Scientist: The surface this minibinder covers on octanoyltransferase from Nitrosococcus oceani includes an exposed strand, a helical patch with nonpolar side chains, and several loops, with arginines and lysines scattered across them.

The target sequence is: MDKRIPVGADTLRIRNLGLQDYDTVWQAMRDFTVRRDSATVDELWWVEHPPVFTLGLNGQECHLRDVGDIPVVRCDRGGQVTYHGPGQSIVYILVDLRRRALGVRQLVDALELSVVDLLQSYEIETERRANAPGVYVQGRKIASLGLRVRKGCCYHGLSLNVAMDLSPFYRIDPCGYSGMEVIDLKRLGMELPLADVQQNLSRYLVRRLGYSAPFYGEENRMIK

The starting binder, 63 residues long, is: MEAFLKSLLKYDPDLKVTEIKYDPERGIFHVYLVDPKYPTSFDLVPDPDADSEENLFNVEWGP

Structure prediction before any mutation:
């Protein structure tokens, strides 16, 4: 019996990429996912985007009530329409699920529970809903998920509202549910640097996803 | 389909597929599952570059 040497299997590269154009990062995720193989290290990409509405593959334009001058991008993410903008921290999850022996449901649970752990560390009570995925505080959505899996490899990920202009969320009907309320950490009384939130949430993600050897890549590196 | 779903759900043993609906307008499959805690579903989008029965579809998860 020949034991495999797990090069990259328990390692995770964490990249802090800052403010990035949505289309640029989306194409970089697709390229990473197409080109990766069994030796490619899994990665987390922390980003913010300039204001953008994104329509997942189930997204319908009738759910865009008043976009104004905010651009709209159709993408290959799971889910419906959502909004990204400055002060929303986004982590893209570039994980080989088969190599991790990790189910899609287990991944979703790990992502949501990592946010629950983070908010518990801030003494903020949270809830998860059976029919409305995401993380909620007092009935208001603070974190959203949307994933795509190709040949066992995940991309897209998780957003957390840290300190942002929430008004664009009220120009859309996510999943056809008008009246969905959102919140951020700032409105909950937590005025935290976004970098601190990202560092803290990374530790929970590393633990819940089961990586033993996380390391940080070079910051602000251009994708592609 | 059967081989793909068996491979996909290997590590989620508590998920049981209850219904698969084809959406001919979009060319995708909606897969509905029993989850002990949270009802869930995902979509299967045919992958034109599939190289095996375990890779026939891309999986979309999200609300």

Colleague: Everything said here about structures and binding outcomes comes from computed predictions, not measurements. The binder's fourth strand pairs with that target strand, while its acidic residues meet the positive charges. Each trial makes substitutions in the running best and is compared with it.

Scientist: What happens with P39Y+D47W?

Colleague: The pair is predicted to be very damaging. In the start, binder D47 forms a salt bridge with target R150, while binder P39 only grazes target A130. The variant cannot be placed reliably, so its contacts are unknown. Losing the charge pair is a plausible cause, but either bulky ring could be responsible.

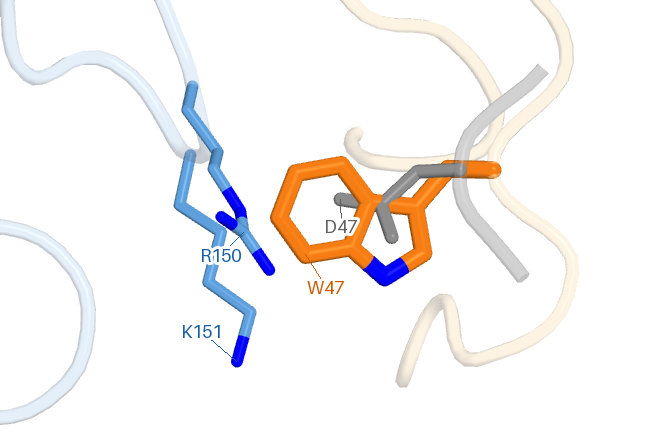
D47W beside target R150 and K151, with the old side chain gray, the new one orange and target residues blue. These views use one predicted model apiece and draw its polar contacts as dashes; some don't hold up in repeat predictions, and the text doesn't count them.

Scientist: And T40F, in the third strand?

Colleague: It is expected to enhance affinity greatly, and becomes the running best. Threonine hardly reaches target R105, whereas phenylalanine rests against target V104, R105 and V108. The ring probably buries this nonpolar helical patch, outweighing lost packing between binder Y38 and target R105, and between binder R26 and target N58.

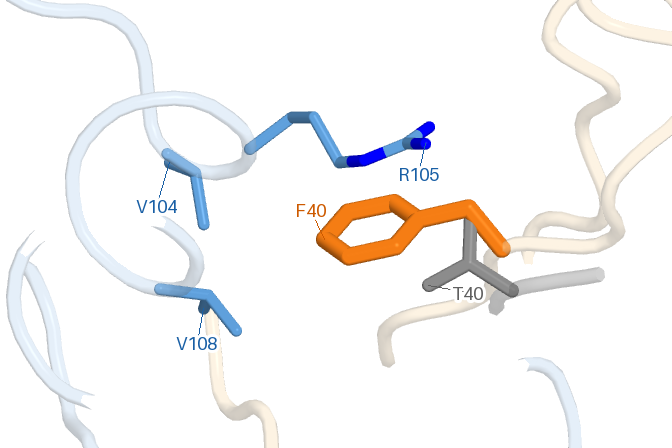
T40F with target V104, R105 and V108.

Scientist: What about F40L?

Colleague: It underperforms badly in silico, so F40 stays. Leucine holds no consistent contact with the target, and binder I28 and D43 also come away from target L57. Since neither threonine nor leucine engages the patch well, the ring's reach and shape seem to matter beyond simple hydrophobicity.

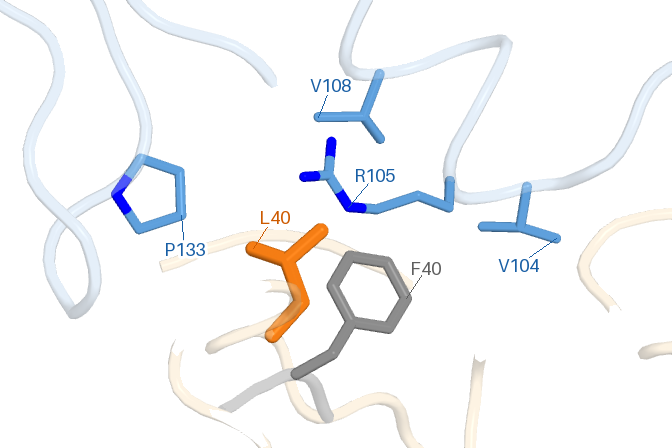
F40L with target V104, R105, V108 and P133.

Scientist: How does Y11S+D35T fare?

Colleague: It is predicted to be harmless, but is not carried forward. Serine keeps the binder loop's contacts with target A101 and L102 and its backbone hydrogen bond to Q106. Threonine trades the salt bridge with target R105 for packing. Binder D12 gains a salt bridge to that arginine and binder Y38 a hydrogen bond, which may compensate.

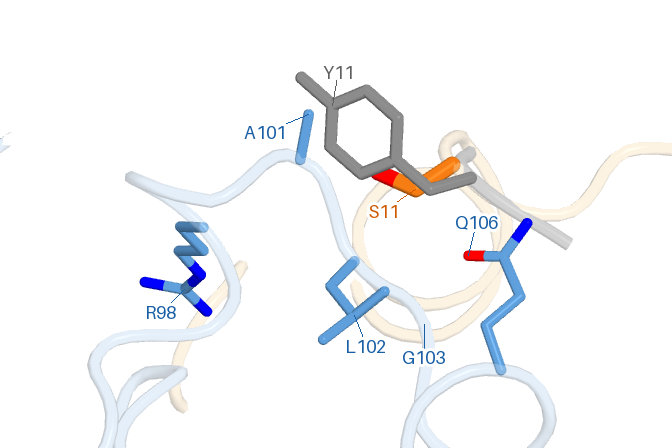
Y11S with target A101, L102 and Q106.

Scientist: And L15D+N58L?

Colleague: This variant is less likely to bind, by the model. Binder D15 replaces leucine's packing against target R105 with a salt bridge, while binder L58 lies against target R148 and R150 as asparagine does. However, binder D12 loses hydrogen bonds to the backbone of target R105 and Q106. Another acid nearby may unsettle that loop, though neither substitution is tested alone.

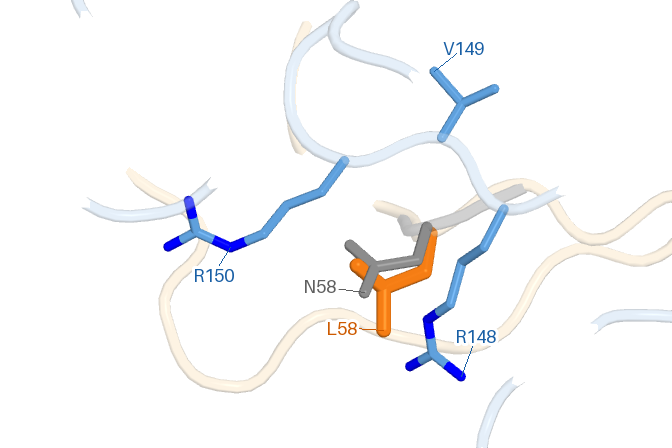
N58L with target R148, V149 and R150.

Scientist: What does D12E+W61I do?

Colleague: It is predicted to be tolerated, leaving the running best unchanged. Glutamate preserves the hydrogen bonds to the backbone of target V104, R105 and Q106. In the fourth strand, isoleucine gives up tryptophan's packing against target P133, L145 and L147, but retains contact with V108 and backbone pairing with L147. Binder F42 now reaches target V104, perhaps offsetting the smaller side chain.

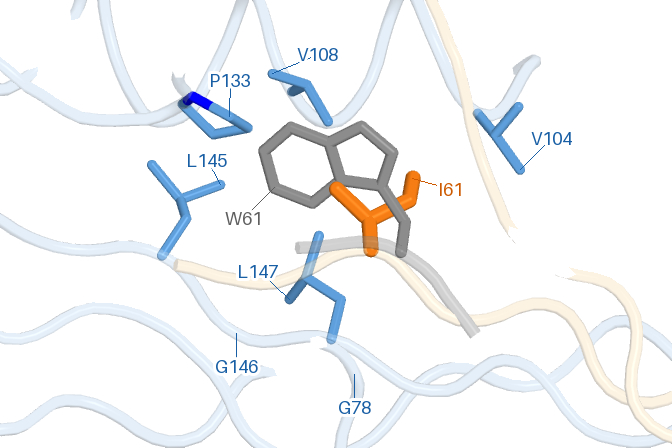
W61I with target V108, P133, L145 and L147.

Scientist: And D35E, in the second strand?

Colleague: It is expected to reduce affinity. Both acids form a salt bridge with target R105, so the local contacts do not explain the result. Elsewhere, binder D49 loses its backbone hydrogen bond to target K151, with no obvious link to the longer side chain.

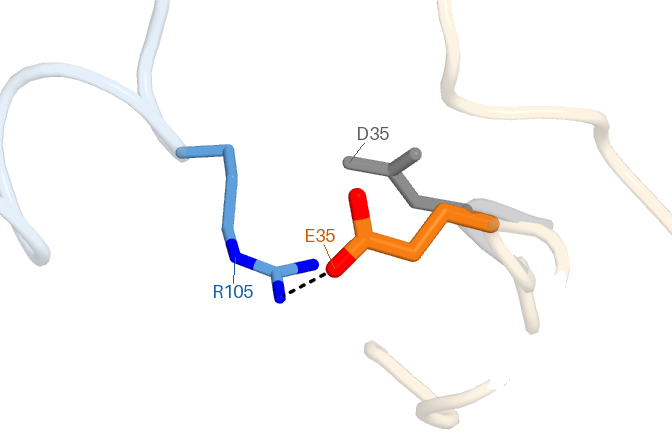
D35E with target R105.

Scientist: How about W61T+P63L?

Colleague: Together they are predicted to be harmful. Threonine keeps the pairing and packing with target L147 but loses V108, P133 and L145. At the binder's tail, leucine shifts the backbone hydrogen bond from target Q80 to L145 and touches G79 and T82 instead of P133. Tryptophan and isoleucine both reach target V108, so uncovering it may matter, although the rearranged tail could too.

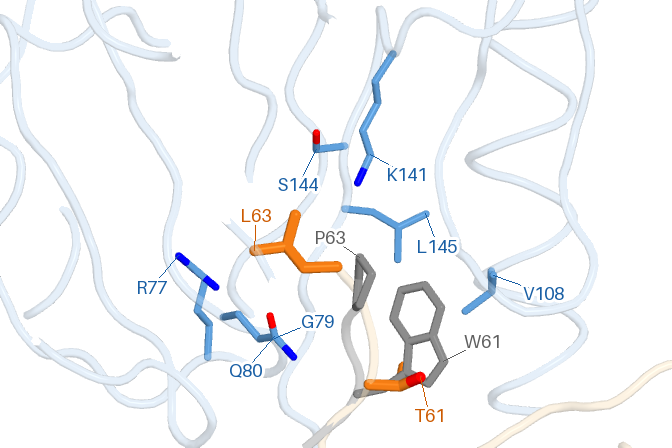
W61T+P63L with target G79, Q80, V108 and L145.

Scientist: What comes of D12Q+P63S?

Colleague: It performs about equally in silico and is not kept. Glutamine still bonds to the backbone of target V104 and R105, though no longer to Q106. Serine retains proline's contacts with target Q80 and P133 and adds hydrogen bonds to L145 and K141. Such polar contacts may only repay the cost of displacing water.

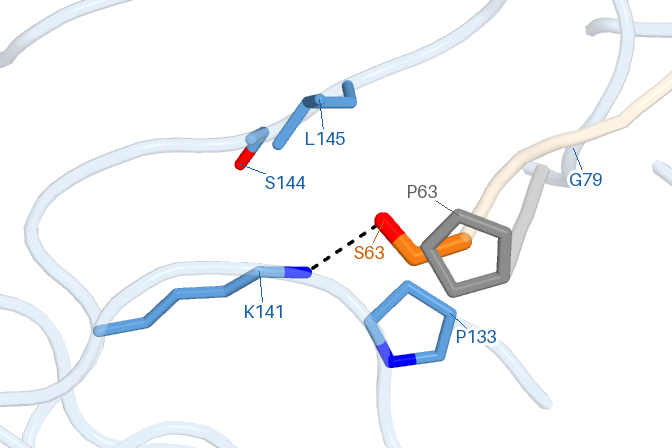
P63S with target P133, K141 and L145.

Scientist: And D49G?

Colleague: By the model, it is far less likely to bind. Binder D49 makes a backbone hydrogen bond to target K151, and the glycine variant has no dependable bound arrangement. Glycine could in principle make that bond too, so aspartate may help by shaping its loop or by supplying negative charge near target R150 and K151.

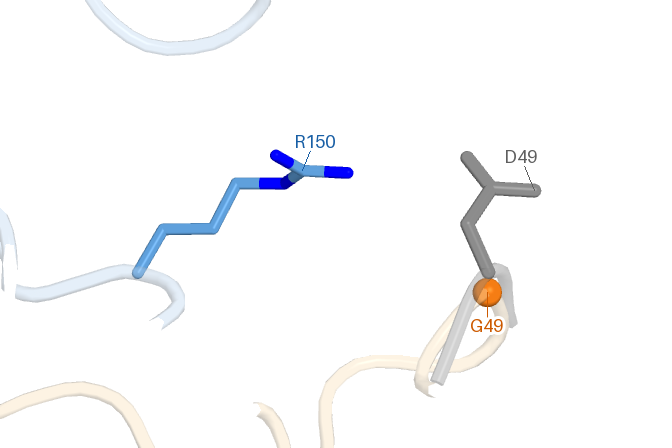
D49G, laid onto the earlier design's pose, with target R150.

Scientist: What about D49Q+P63V?

Colleague: That is expected to reduce affinity sharply. Glutamine loses the backbone hydrogen bond and only brushes target R150 and K151. Valine stays against target P133 but loses the bond to Q80. The blame cannot be divided, although both replacements of binder D49 fit a preference for aspartate there.

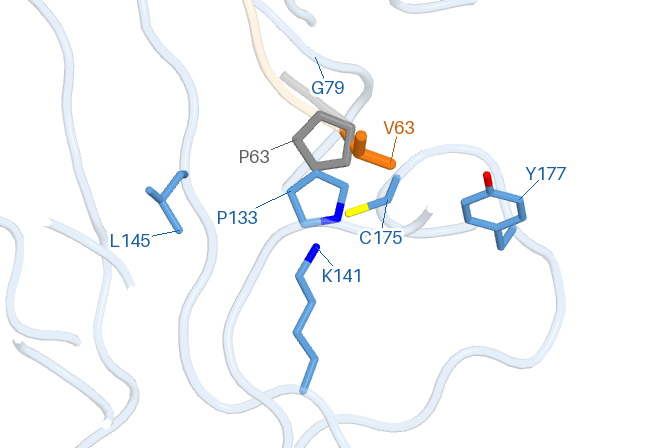
P63V with target G79, P133, K141 and C175.

Scientist: How does E60F+W61I do?

Colleague: It outperforms the running best in silico and takes its place. Binder E60 touches target L57 and forms a salt bridge with R148. Phenylalanine gives up that charge pair but spreads across target L57, D76, R77, G78 and R148. Isoleucine keeps the strand pairing and sits against target V104, V108 and L147, releasing P133 and L145. Because W61I brings no gain alongside D12E, the ring's broader packing is a plausible explanation, but no variant isolates it.

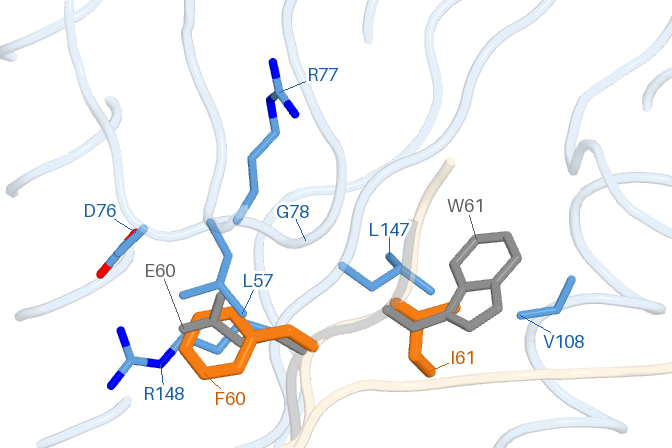
E60F+W61I with target L57, D76, R77, G78, V108, L147 and R148.

Scientist: On that background, what does E54F+P63D do?

Colleague: Affinity is expected to stay about level, and neither is retained. Phenylalanine keeps the backbone hydrogen bond to target R98 but loses glutamate's salt bridge and packing. Aspartate at the tail gains a salt bridge with target K141 and a hydrogen bond to Y136. The effects may cancel, or both may be small.

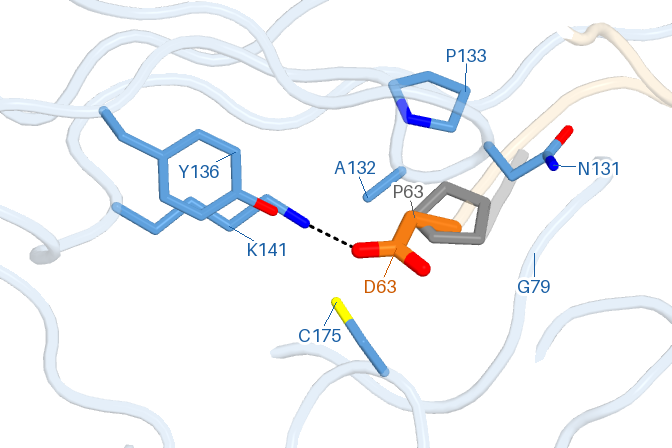
P63D with target A132, P133, Y136, K141 and C175.

Scientist: And P39R+V45M, both in the third strand?

Colleague: The pair is predicted to be tolerated, without displacing the running best. Arginine keeps proline's contact with target N131 but loses A130, and methionine lies against target L57 just as valine does. Largely preserved packing probably accounts for the result.

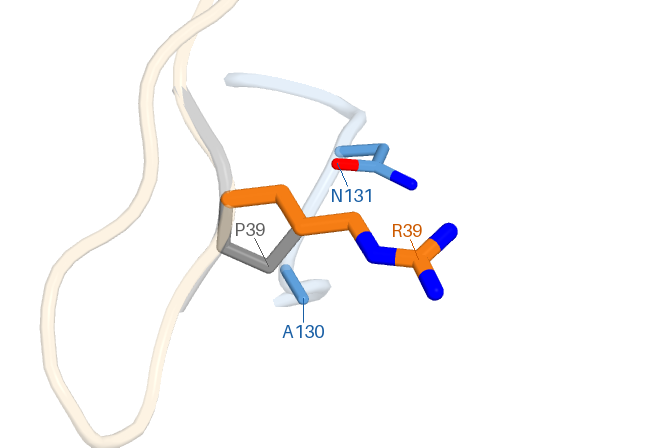
P39R with target A130 and N131.

Scientist: What happens with Y11F+P63F?

Colleague: It is about as likely to bind, by the model, and is set aside. Binder F11 makes the same contacts as tyrosine, suggesting the hydroxyl contributes little. Binder F63 keeps the backbone bond to target Q80 while exchanging packing against P133 for T82 and C175.

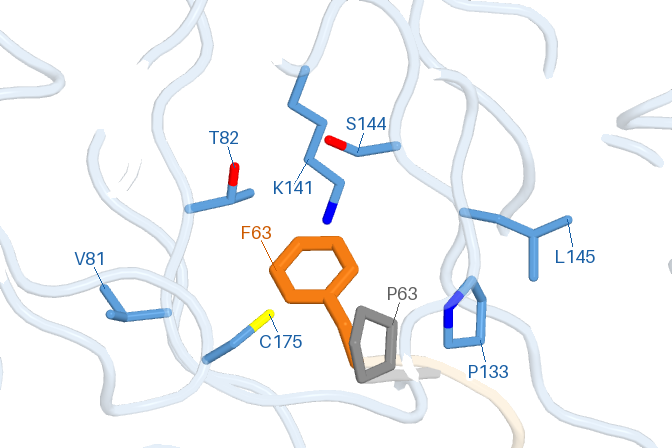
P63F with target T82, P133 and C175.

Scientist: And P63N?

Colleague: It is predicted to be harmless, though proline stays. Asparagine still touches target P133 but loses the backbone hydrogen bond to Q80. As a single substitution, it suggests that this bond is dispensable in the present design.

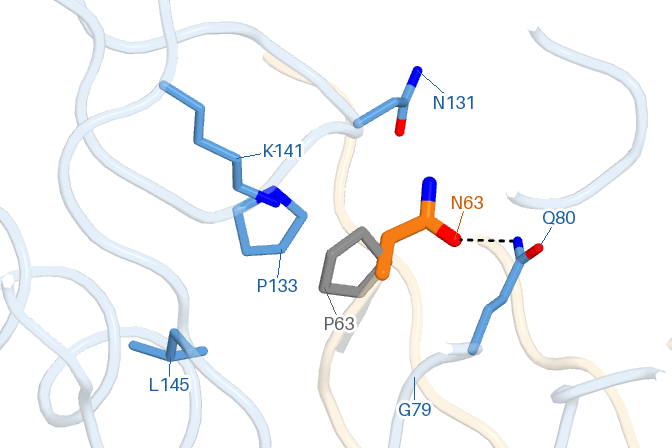
P63N with target Q80, P133 and K141.

Scientist: How about Y11F+Y38W?

Colleague: It roughly matches the running best in silico and is not adopted. Binder F11 again preserves tyrosine's contacts. Binder Y38 touches target A130, and tryptophan extends that to R105 and R129. Leaning on these flexible arginines may add little stability.

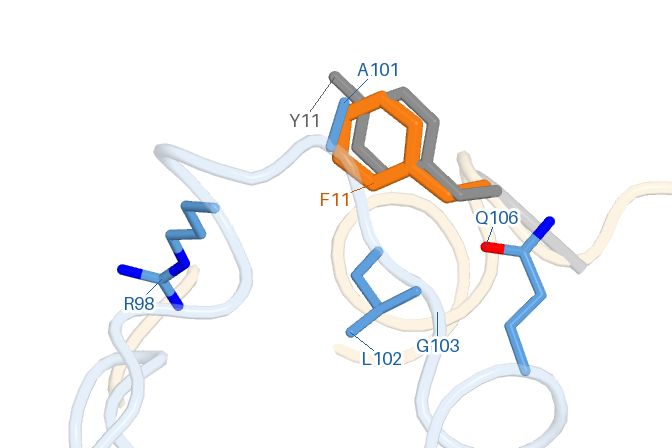
Y11F with target A101, L102 and Q106.

Scientist: What does D12N do?

Colleague: It is predicted to be damaging. Aspartate hydrogen-bonds to the backbone of target V104, R105 and Q106, whereas asparagine only skims that stretch. Binder D49 also loses its bond to target K151. A carboxylate suits the exposed backbone NH groups at a helix start, but charge cannot be everything, since glutamine, like glutamate, is tolerated in a paired trial. Its extra reach may make up for being neutral.

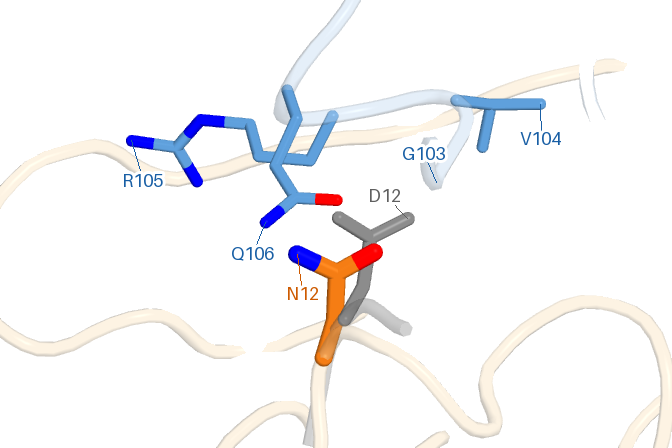
D12N with target G103, V104, R105 and Q106.

Scientist: Which design is best overall?

Colleague: The one carrying T40F+E60F+W61I, which far outperforms the start in silico and has a confidently predicted interface.

Its sequence is: MEAFLKSLLKYDPDLKVTEIKYDPERGIFHVYLVDPKYPFSFDLVPDPDADSEENLFNVFIGP

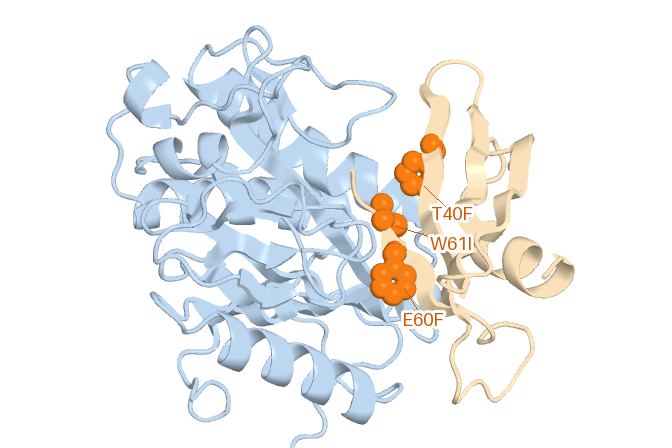
The whole final complex, with the target pale blue, the binder pale orange and side chains that differ from the start as orange spheres.

Scientist: So what does this target want from a binder?

Colleague: The predictions favor nonpolar packing around a paired strand, with binder V59 and I61 bonded through their backbones to target V149 and L147. The clearest preference is phenylalanine at binder position 40, covering target V104, R105 and V108. Phenylalanine at 60 with isoleucine at 61 is also favored, the ring lying across target L57 and the loop from D76 to G78.

Around that core, they favor binder aspartates at 47 and 49 near target R150 and K151, aspartate at 35 facing target R105, and a side chain at 12 that can hydrogen-bond to the target helix's backbone. Binder positions 11 and 63 appear more permissive.

They argue against leucine or threonine at binder position 40, glycine at 49, asparagine at 12 and glutamate at 35. Less certainly, because the evidence comes from pairs, they also discourage removing the acid at 47, adding one at 15, or putting a small polar residue at 61.